Nanobody design against the flagellar biosynthesis repressor FlbT

The binder, a nanobody, covers a largely helical surface of FlbT from an unclassified Devosia, where aromatic and aliphatic side chains lie among polar ones. All structures and binding effects here are computed predictions, not measurements.

Target sequence, possibly one domain of the protein: MTLRITLKPREQIYIGSARVSVDSESQTRINIDGELPVVREKDYLAADKAITTARKLYLVLQRAYLNNDFDSLSDEYFRLVGMMISTQPAAHTYITAINGKLAEQKLYAALREARTLVQFDEGLVSSGEEAPQWEGF

Starting nanobody: QVQLVETGGGLVQAGGSLRLSCATSGFSRHVLMMGWYRQAPGKERELVASIIVGILPNYADSVKGRFTISRDNAKNTISLEMNSLKPDDTAVYYCNIQVFGRPGGDNWGQGTQVTVSS

Structure prediction before any mutation:
Amino acid sequence: MTLRITLKPREQIYIGSARVSVDSESQTRINIDGELPVVREKDYLAADKAITTARKLYLVLQRAYLNNDFDSLSDEYFRLVGMMISTQPAAHTYITAINGKLAEQKLYAALREARTLVQFDEGLVSSGEEAPQWEGF
Amino acid sequence: QVQLVETGGGLVQAGGSLRLSCATSGFSRHVLMMGWYRQAPGKERELVASIIVGILPNYADSVKGRFTISRDNAKNTISLEMNSLKPDDTAVYYCNIQVFGRPGGDNWGQGTQVTVSS
Repeated sequence: MTLRITLKPREQIYIGSARVSVDSESQTRINIDGELPVVREKDYLAADKAITTARKLYLVLQRAYLNNDFDSLSDEYFRLVGMMISTQPAAHTYITAINGKLAEQKLYAALREARTLVQFDEGLVSSGEEAPQWEGF
Repeated sequence: QVQLVETGGGLVQAGGSLRLSCATSGFSRHVLMMGWYRQAPGKERELVASIIVGILPNYADSVKGRFTISRDNAKNTISLEMNSLKPDDTAVYYCNIQVFGRPGGDNWGQGTQVTVSS
């Protein structure tokens, strides 16, 4: 299976443990053959920017996705879920959605649900509303 | 393989009480969430109550204050205490668990009928 990705000038993309950057002033298209996890620049959360519990949840799921290994991170995931719901009970709806995708072993989809949790926590969406278009961290 | 057996349903008068039990087995240590759902005739199955890793119960608005979900970890049993029952609570009740790598939709039991008469 070939994944085709068009990168803006200077855009970075994360493939597993690798970071790929465009060293060009021009738009660049790449083909990826394989089943490697991919995260686009706007969807990538750097560890030093994960200062809220919601962002820490996103970071754990990002690591699980990029390493294809939820099991090693599951204890930290559950600890953060407890903290998140303790401080913001309305987050339960978003955690339920994340858990649904984890139950299906759909780590990328779980990460996308965690993005919605971050938007909720940061005041960009109200409980029960459709999430706005994501513009990046 | 995850096995779920619901018991405790029956016929009860409005205002009455019932306690449902769900025996669970065959699941891994990666349980994500547990819940009780119900399905009335001609309607979609809906969440009634849930526990995320036994930390904070959550309830549908229609049952808050009347229903209580709990778990007995030693017996792998999930219970739903149902008080002040109303005819609108009439449905088949199902328990479910969400386990990493095993979708919740594939882990349904046969359910237990709850009928609340006026």

Numbering runs sequentially along each chain rather than by an antibody scheme. Mutations are always in the binder, and each round is compared with the working design, the best so far.

Round 1. Leucine 56 in CDR2, which has no steady target contact, goes to tyrosine. Introduce this mutation and what you get is a predicted improvement in binding, so it is kept. Tyr56 and the binder's Ile52 both now pack against target Ile85. The larger ring probably reaches hydrophobic surface that leucine leaves uncovered.

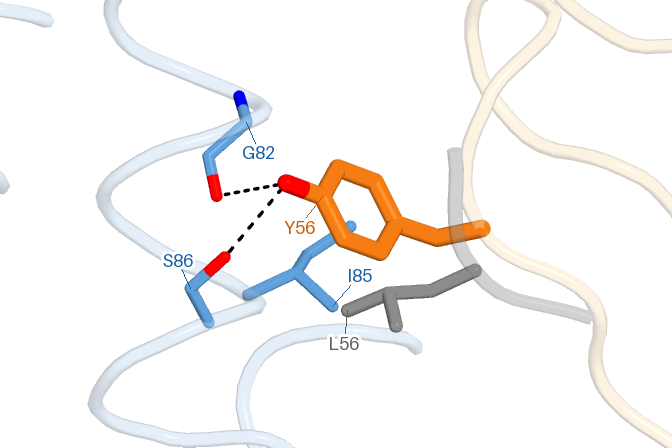
Leucine 56 to tyrosine near target Gly82, Ile85 and Ser86, with the old side chain gray, the new one orange and target residues blue. Only one of the repeated predictions is pictured each time, with dashes for its possible hydrogen bonds; the description keeps to bonds found in a majority of the models.

Round 2. Valine 53 in CDR2, resting against target Phe78, goes to asparagine. Against this target the change is predicted to be strongly favorable, and it joins the working design. Asn53 hydrogen-bonds to the backbone of Phe78, which valine's side chain cannot do, and that likely anchors the loop. Among other shifts, the Tyr56 backbone gains a bond to target His92.

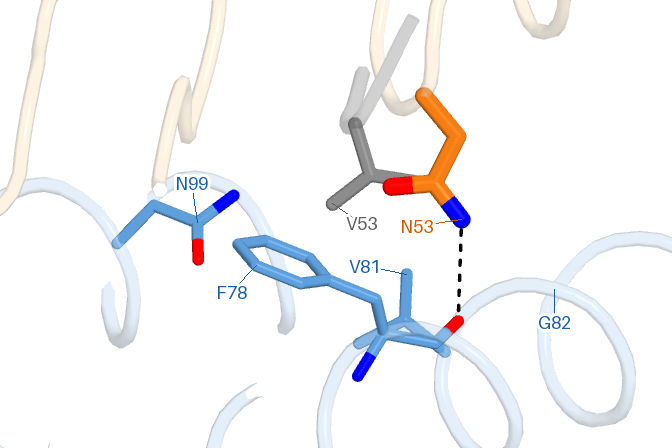
Valine 53 to asparagine near target Phe78, Val81 and Gly82.

Round 3. Arginine 29 in CDR1 goes to threonine, and in CDR3 glutamine 98 to asparagine and valine 99 to serine. Arg29 forms a salt bridge with target Asp75, while Gln98 packs against target Ala103 and Val99 grazes it. Predicted affinity is sharply down, and the mutations are dropped. The variant cannot be placed reliably on the target, so contacts offer no explanation.

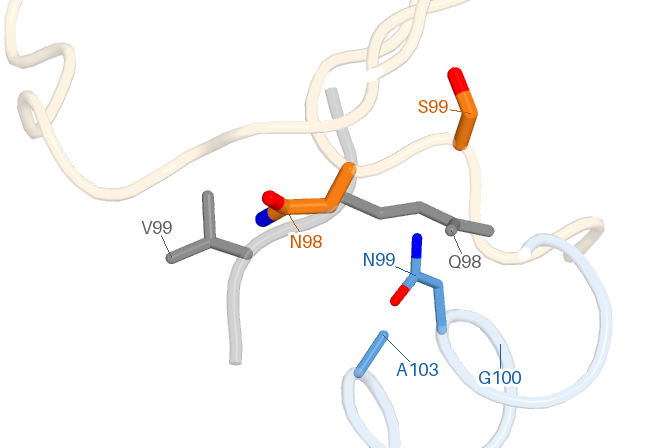
Glutamine 98 to asparagine and valine 99 to serine, overlaid on the earlier pose near target Asn99 and Ala103.

Round 4. Glutamine 98, against target Ala103, goes to leucine. The result is no real shift in predicted binding, and glutamine stays. Leucine touches the same alanine, suggesting that this contact does not need the amide.

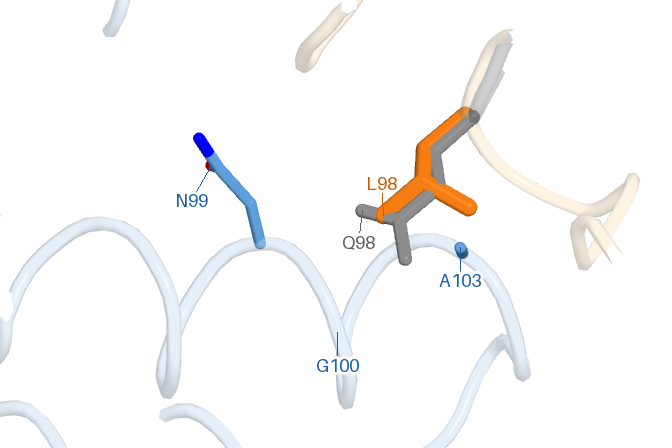
Glutamine 98 to leucine near target Asn99, Gly100 and Ala103.

Round 5. Methionine 33 in CDR1 goes to glutamine, asparagine 58 in CDR2 to glycine, and valine 99 to threonine. Met33 packs against target Thr96, Asn58 lies on target His92, and Val99 brushes target Ala103. The set is favorable in the prediction and carries forward. Gln33 hydrogen-bonds to target Asn99 and the Thr96 backbone, the Gly58 backbone bonds to His92, and Thr99 remains peripheral. These bonds may outweigh the hold that binder His30 loses on target Asp71 and Ser74, though no single mutation can be credited.

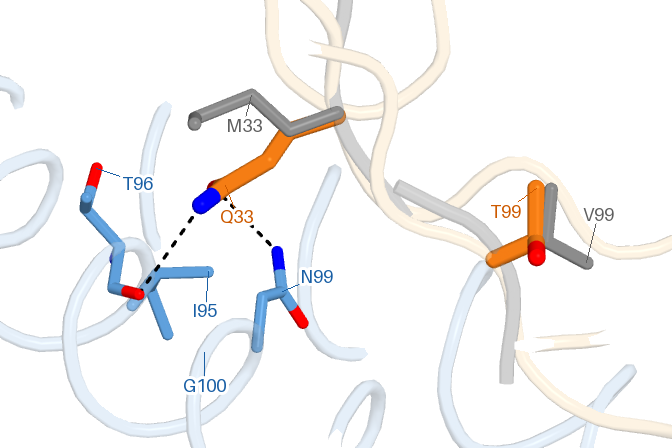
Methionine 33 to glutamine and valine 99 to threonine, with target Ile95, Thr96 and Asn99.

Round 6. Arginine 29 goes to glutamine, leucine 32 to glycine, serine 50 to leucine, and glycine 58 to tyrosine. Arg29 now lacks a steady partner, but Leu32 in CDR1 nestles among target Phe78, Asn99, Leu102 and Ala103. Ser50 in CDR2 skims target His92 and Thr96, and the Gly58 backbone bonds to His92. Computed affinity falls steeply, and the working design stands. No dependable pose emerges. Removing the central leucine side chain or crowding His92 could each be responsible.

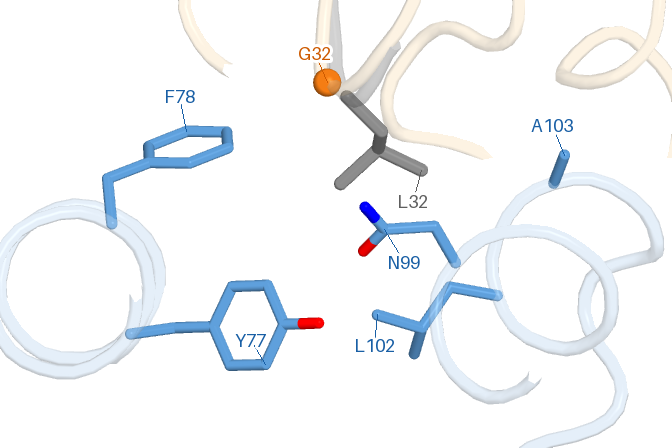
Leucine 32 to glycine, overlaid on the earlier pose near target Phe78, Asn99, Leu102 and Ala103.

Round 7. Glycine 54 in CDR2, without a steady target contact, goes to aspartate. This brings no appreciable shift in modelled binding and is not kept. Aspartate finds no partner either, so its charge probably faces solvent.

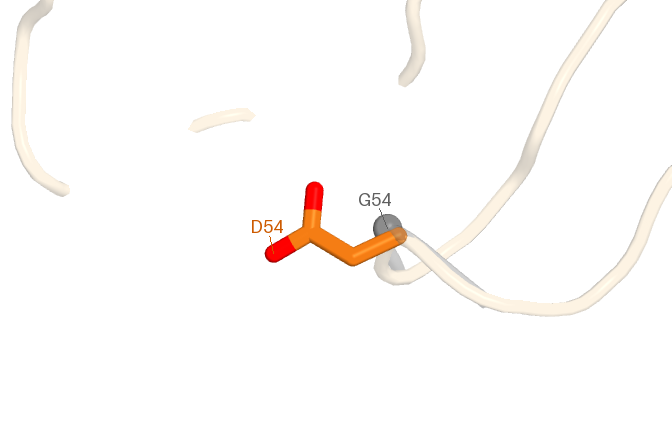
Glycine 54 to aspartate, with no target residue close enough to draw.

Round 8. Arginine 29 goes to threonine, histidine 30 to glycine, and phenylalanine 100 in CDR3 to tyrosine. Arg29 is unengaged, His30 grazes target Asp71, Ser74 and Phe78, and Phe100 packs against target Phe70, Leu102, Gln105 and Leu107. The predicted effect is about neutral, and nothing carries forward. Thr29 and Gly30 make no steady contact. Tyr100 keeps Phe70 but shifts to Asp71, Ser74 and Phe78, hydrogen-bonding to Ser74, apparently trading one patch for a comparable one.

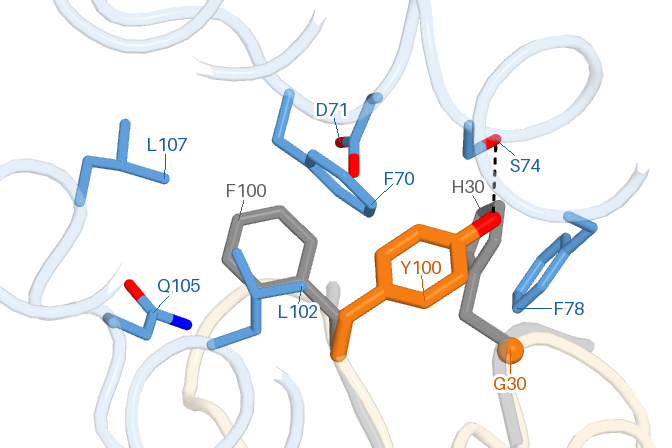
Phenylalanine 100 to tyrosine and histidine 30 to glycine near target Phe70, Asp71, Ser74 and Phe78.

Round 9. Arginine 29, still without a steady partner, goes to proline. Predicted affinity is essentially flat, so arginine stays. Proline makes no lasting contact either, suggesting that this position contributes little in the current pose.

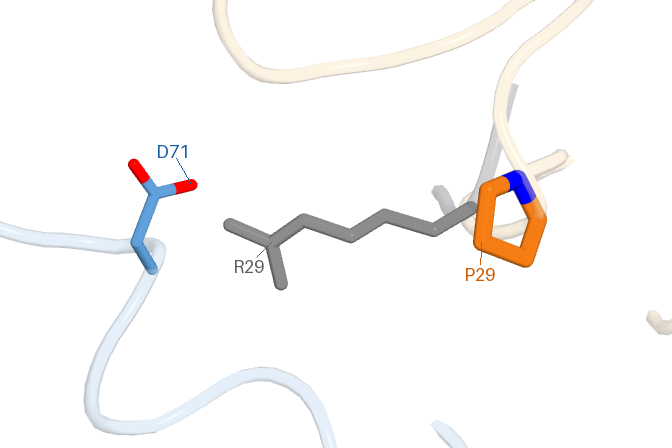
Arginine 29 to proline near target Asp71.

Round 10. Glutamine 33 goes to serine, isoleucine 52 to glutamine, glutamine 98 to asparagine, and glycine 101 in CDR3 to glutamate. Gln33 bonds to target Thr96 and Asn99, and Ile52 packs against target Ile85, His92 and Ile95. Gln98 rests on target Ala103, and Gly101 brushes target Asp71 and Gln105. Together they give a decline in predicted binding and are set aside. Gln52 takes over bonding to Thr96 and Asn99, while Ser33 merely touches Asn99, Asn98 touches Asn99 and Ala103, and Glu101 remains marginal. Binder residues 52, 56 and 58 all lose their hold on His92, a plausible cause of the decline.

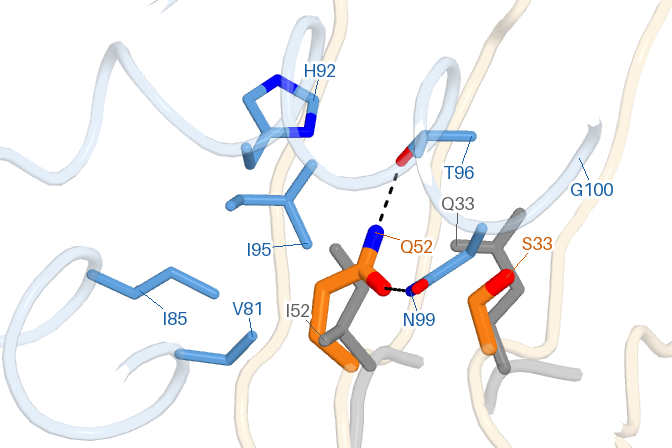
Isoleucine 52 to glutamine and glutamine 33 to serine near target Ile85, His92, Thr96 and Asn99.

Round 11. Asparagine 53 goes back to valine, proline 57 in CDR2 to leucine, and glutamine 98 to serine. Asn53 bonds to the target Phe78 backbone and touches Val81, Pro57 skims target His92, and Gln98 rests on target Ala103. The combination is computed to be strongly unfavorable and is discarded. Val53 packs against Phe78 and Val81 without the bond, Leu57 has no steady contact, and Ser98 hardly reaches Ala103. Given round 2, the lost bond is the likeliest cause, though the other mutations may contribute.

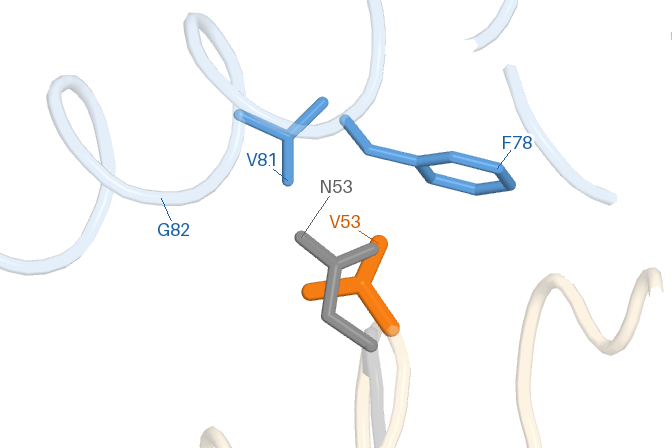
Asparagine 53 to valine near target Phe78, Val81 and Gly82.

Round 12. Glutamine 98, on target Ala103, again goes to leucine, now with the round 5 mutations present. Expected affinity stays about level, and glutamine is retained. Leucine preserves the alanine contact, while binder Gln33 loses its bond to the target Thr96 backbone at no evident net cost.

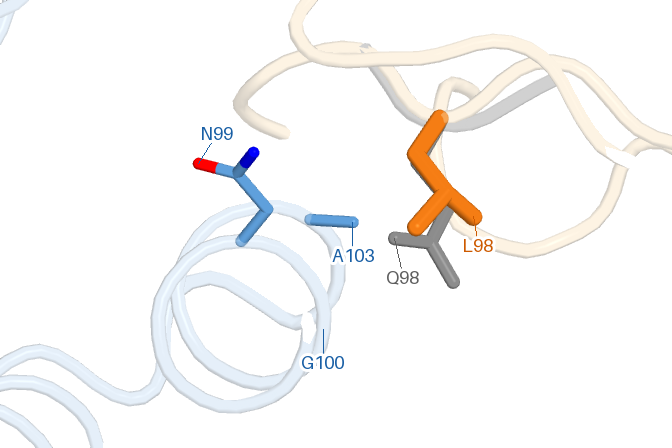
Glutamine 98 to leucine beside target Asn99, Gly100 and Ala103.

Round 13. Asparagine 53 goes to serine, glutamine 98 to leucine, and in CDR3 glycine 105 to tryptophan and aspartate 106 to isoleucine. Asn53 bonds to the target Phe78 backbone, Gln98 and, faintly, Gly105 touch target Ala103, and Asp106 sits near the like-charged target Glu104. What you get is a decline in predicted binding, leaving the working design unchanged. Leu98 still packs against Ala103, Ile106 only grazes it, and Trp105 finds no steady partner. Ser53 is probably too short to keep the backbone bond, which may outweigh any relief of charge repulsion.

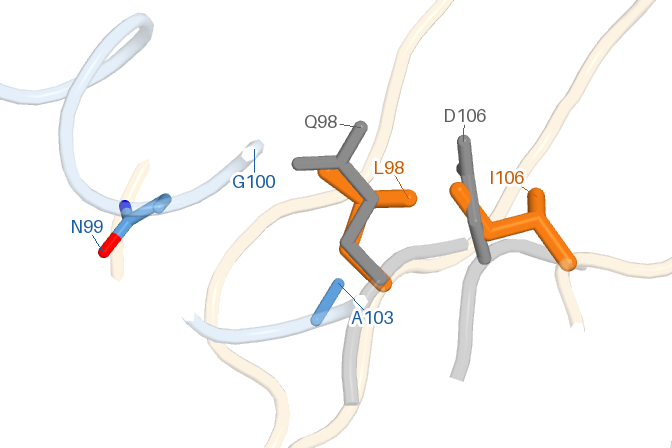
Glutamine 98 to leucine and aspartate 106 to isoleucine near target Asn99 and Ala103.

Round 14. Arginine 29 goes to proline, histidine 30 to asparagine, glutamine 98 to leucine, and aspartate 106 to serine. Arg29 is unengaged, His30 brushes target Asp71, Ser74 and Phe78, Gln98 meets target Ala103, and Asp106 lies near target Glu104. The prediction is favorable, and all four are kept. Pro29 grazes Phe78, Leu98 adds target Asn99, and Asn30 and Ser106 have no steady contact. Binder Phe100 leaves target Leu102 for Asp71, Ser74 and Phe78. Since the proline and leucine were each neutral alone, the gain may reflect reduced repulsion, the repacked ring or the combination.

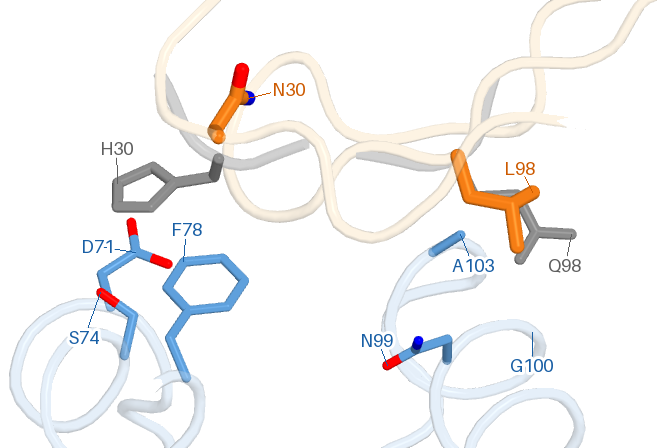
Glutamine 98 to leucine and histidine 30 to asparagine, with target Asp71, Phe78, Asn99 and Ala103.

Round 15. Leucine 32 goes to tyrosine, glutamine 33 to methionine, glycine 58 to serine, and phenylalanine 100 to valine. On the target, Leu32 packs against Phe78, Asn99 and Leu102, Gln33 bonds to Asn99, Gly58 bonds to His92, and Phe100 covers Phe70, Asp71, Ser74 and Phe78. Predicted affinity is far down, and the set is dropped. The variant has no trustworthy pose, possibly because several interface anchors change at once.

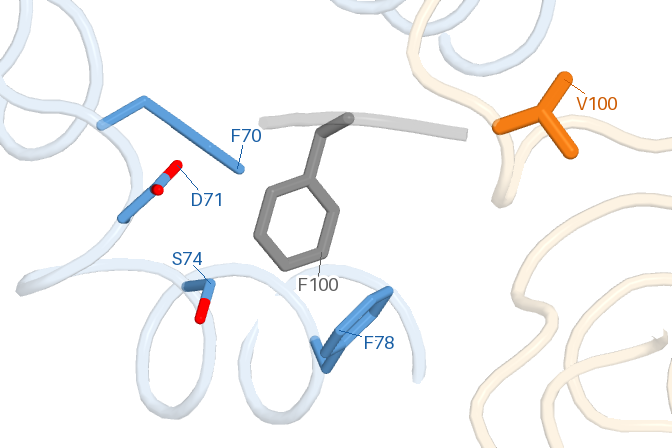
Phenylalanine 100 to valine, overlaid on the earlier pose near target Phe70, Asp71, Ser74 and Phe78.

The best design is that of round 14, which combines the mutations of rounds 1, 2, 5 and 14. It has a confidently modelled interface and is predicted to bind far better than the start.

Final nanobody: QVQLVETGGGLVQAGGSLRLSCATSGFSPNVLQMGWYRQAPGKERELVASIINGIYPGYADSVKGRFTISRDNAKNTISLEMNSLKPDDTAVYYCNILTFGRPGGSNWGQGTQVTVSS

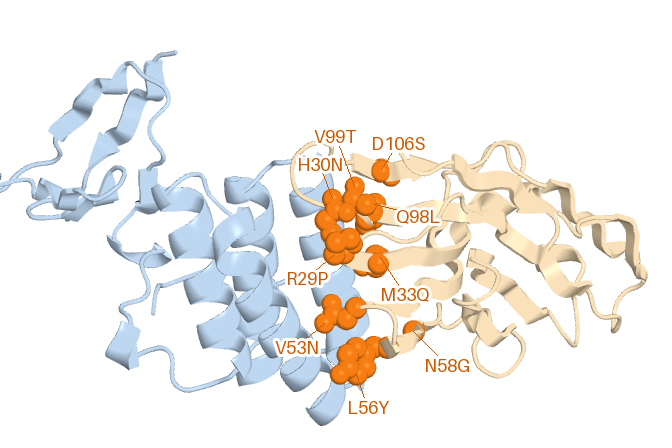
The final complex, with the target pale blue, the binder pale orange and side chains that differ from the start as orange spheres.

For this target, the predictions most clearly favor binder Asn53, whose amide reaches the target Phe78 backbone, and aromatic Tyr56 over target Ile85. The favored interface also has hydrophobic Leu32 between target Phe78 and Leu102, Ile52 against target Ile85 and Ile95, and an aromatic ring at binder position 100 beside target Phe70. Binder Gln33 supplies a hydrogen bond to target Asn99, and the backbones of Tyr56 and Gly58 hold target His92. Binder position 98 accepts glutamine or leucine, while 29 and 54 tolerate the substitutions tried singly.

The predictions argue against valine or serine at binder position 53. More tentatively, since these changes come only in groups, they disfavor replacing Leu32, Ile52 or Gly58, shrinking Phe100, and keeping an acid at binder position 106 near target Glu104.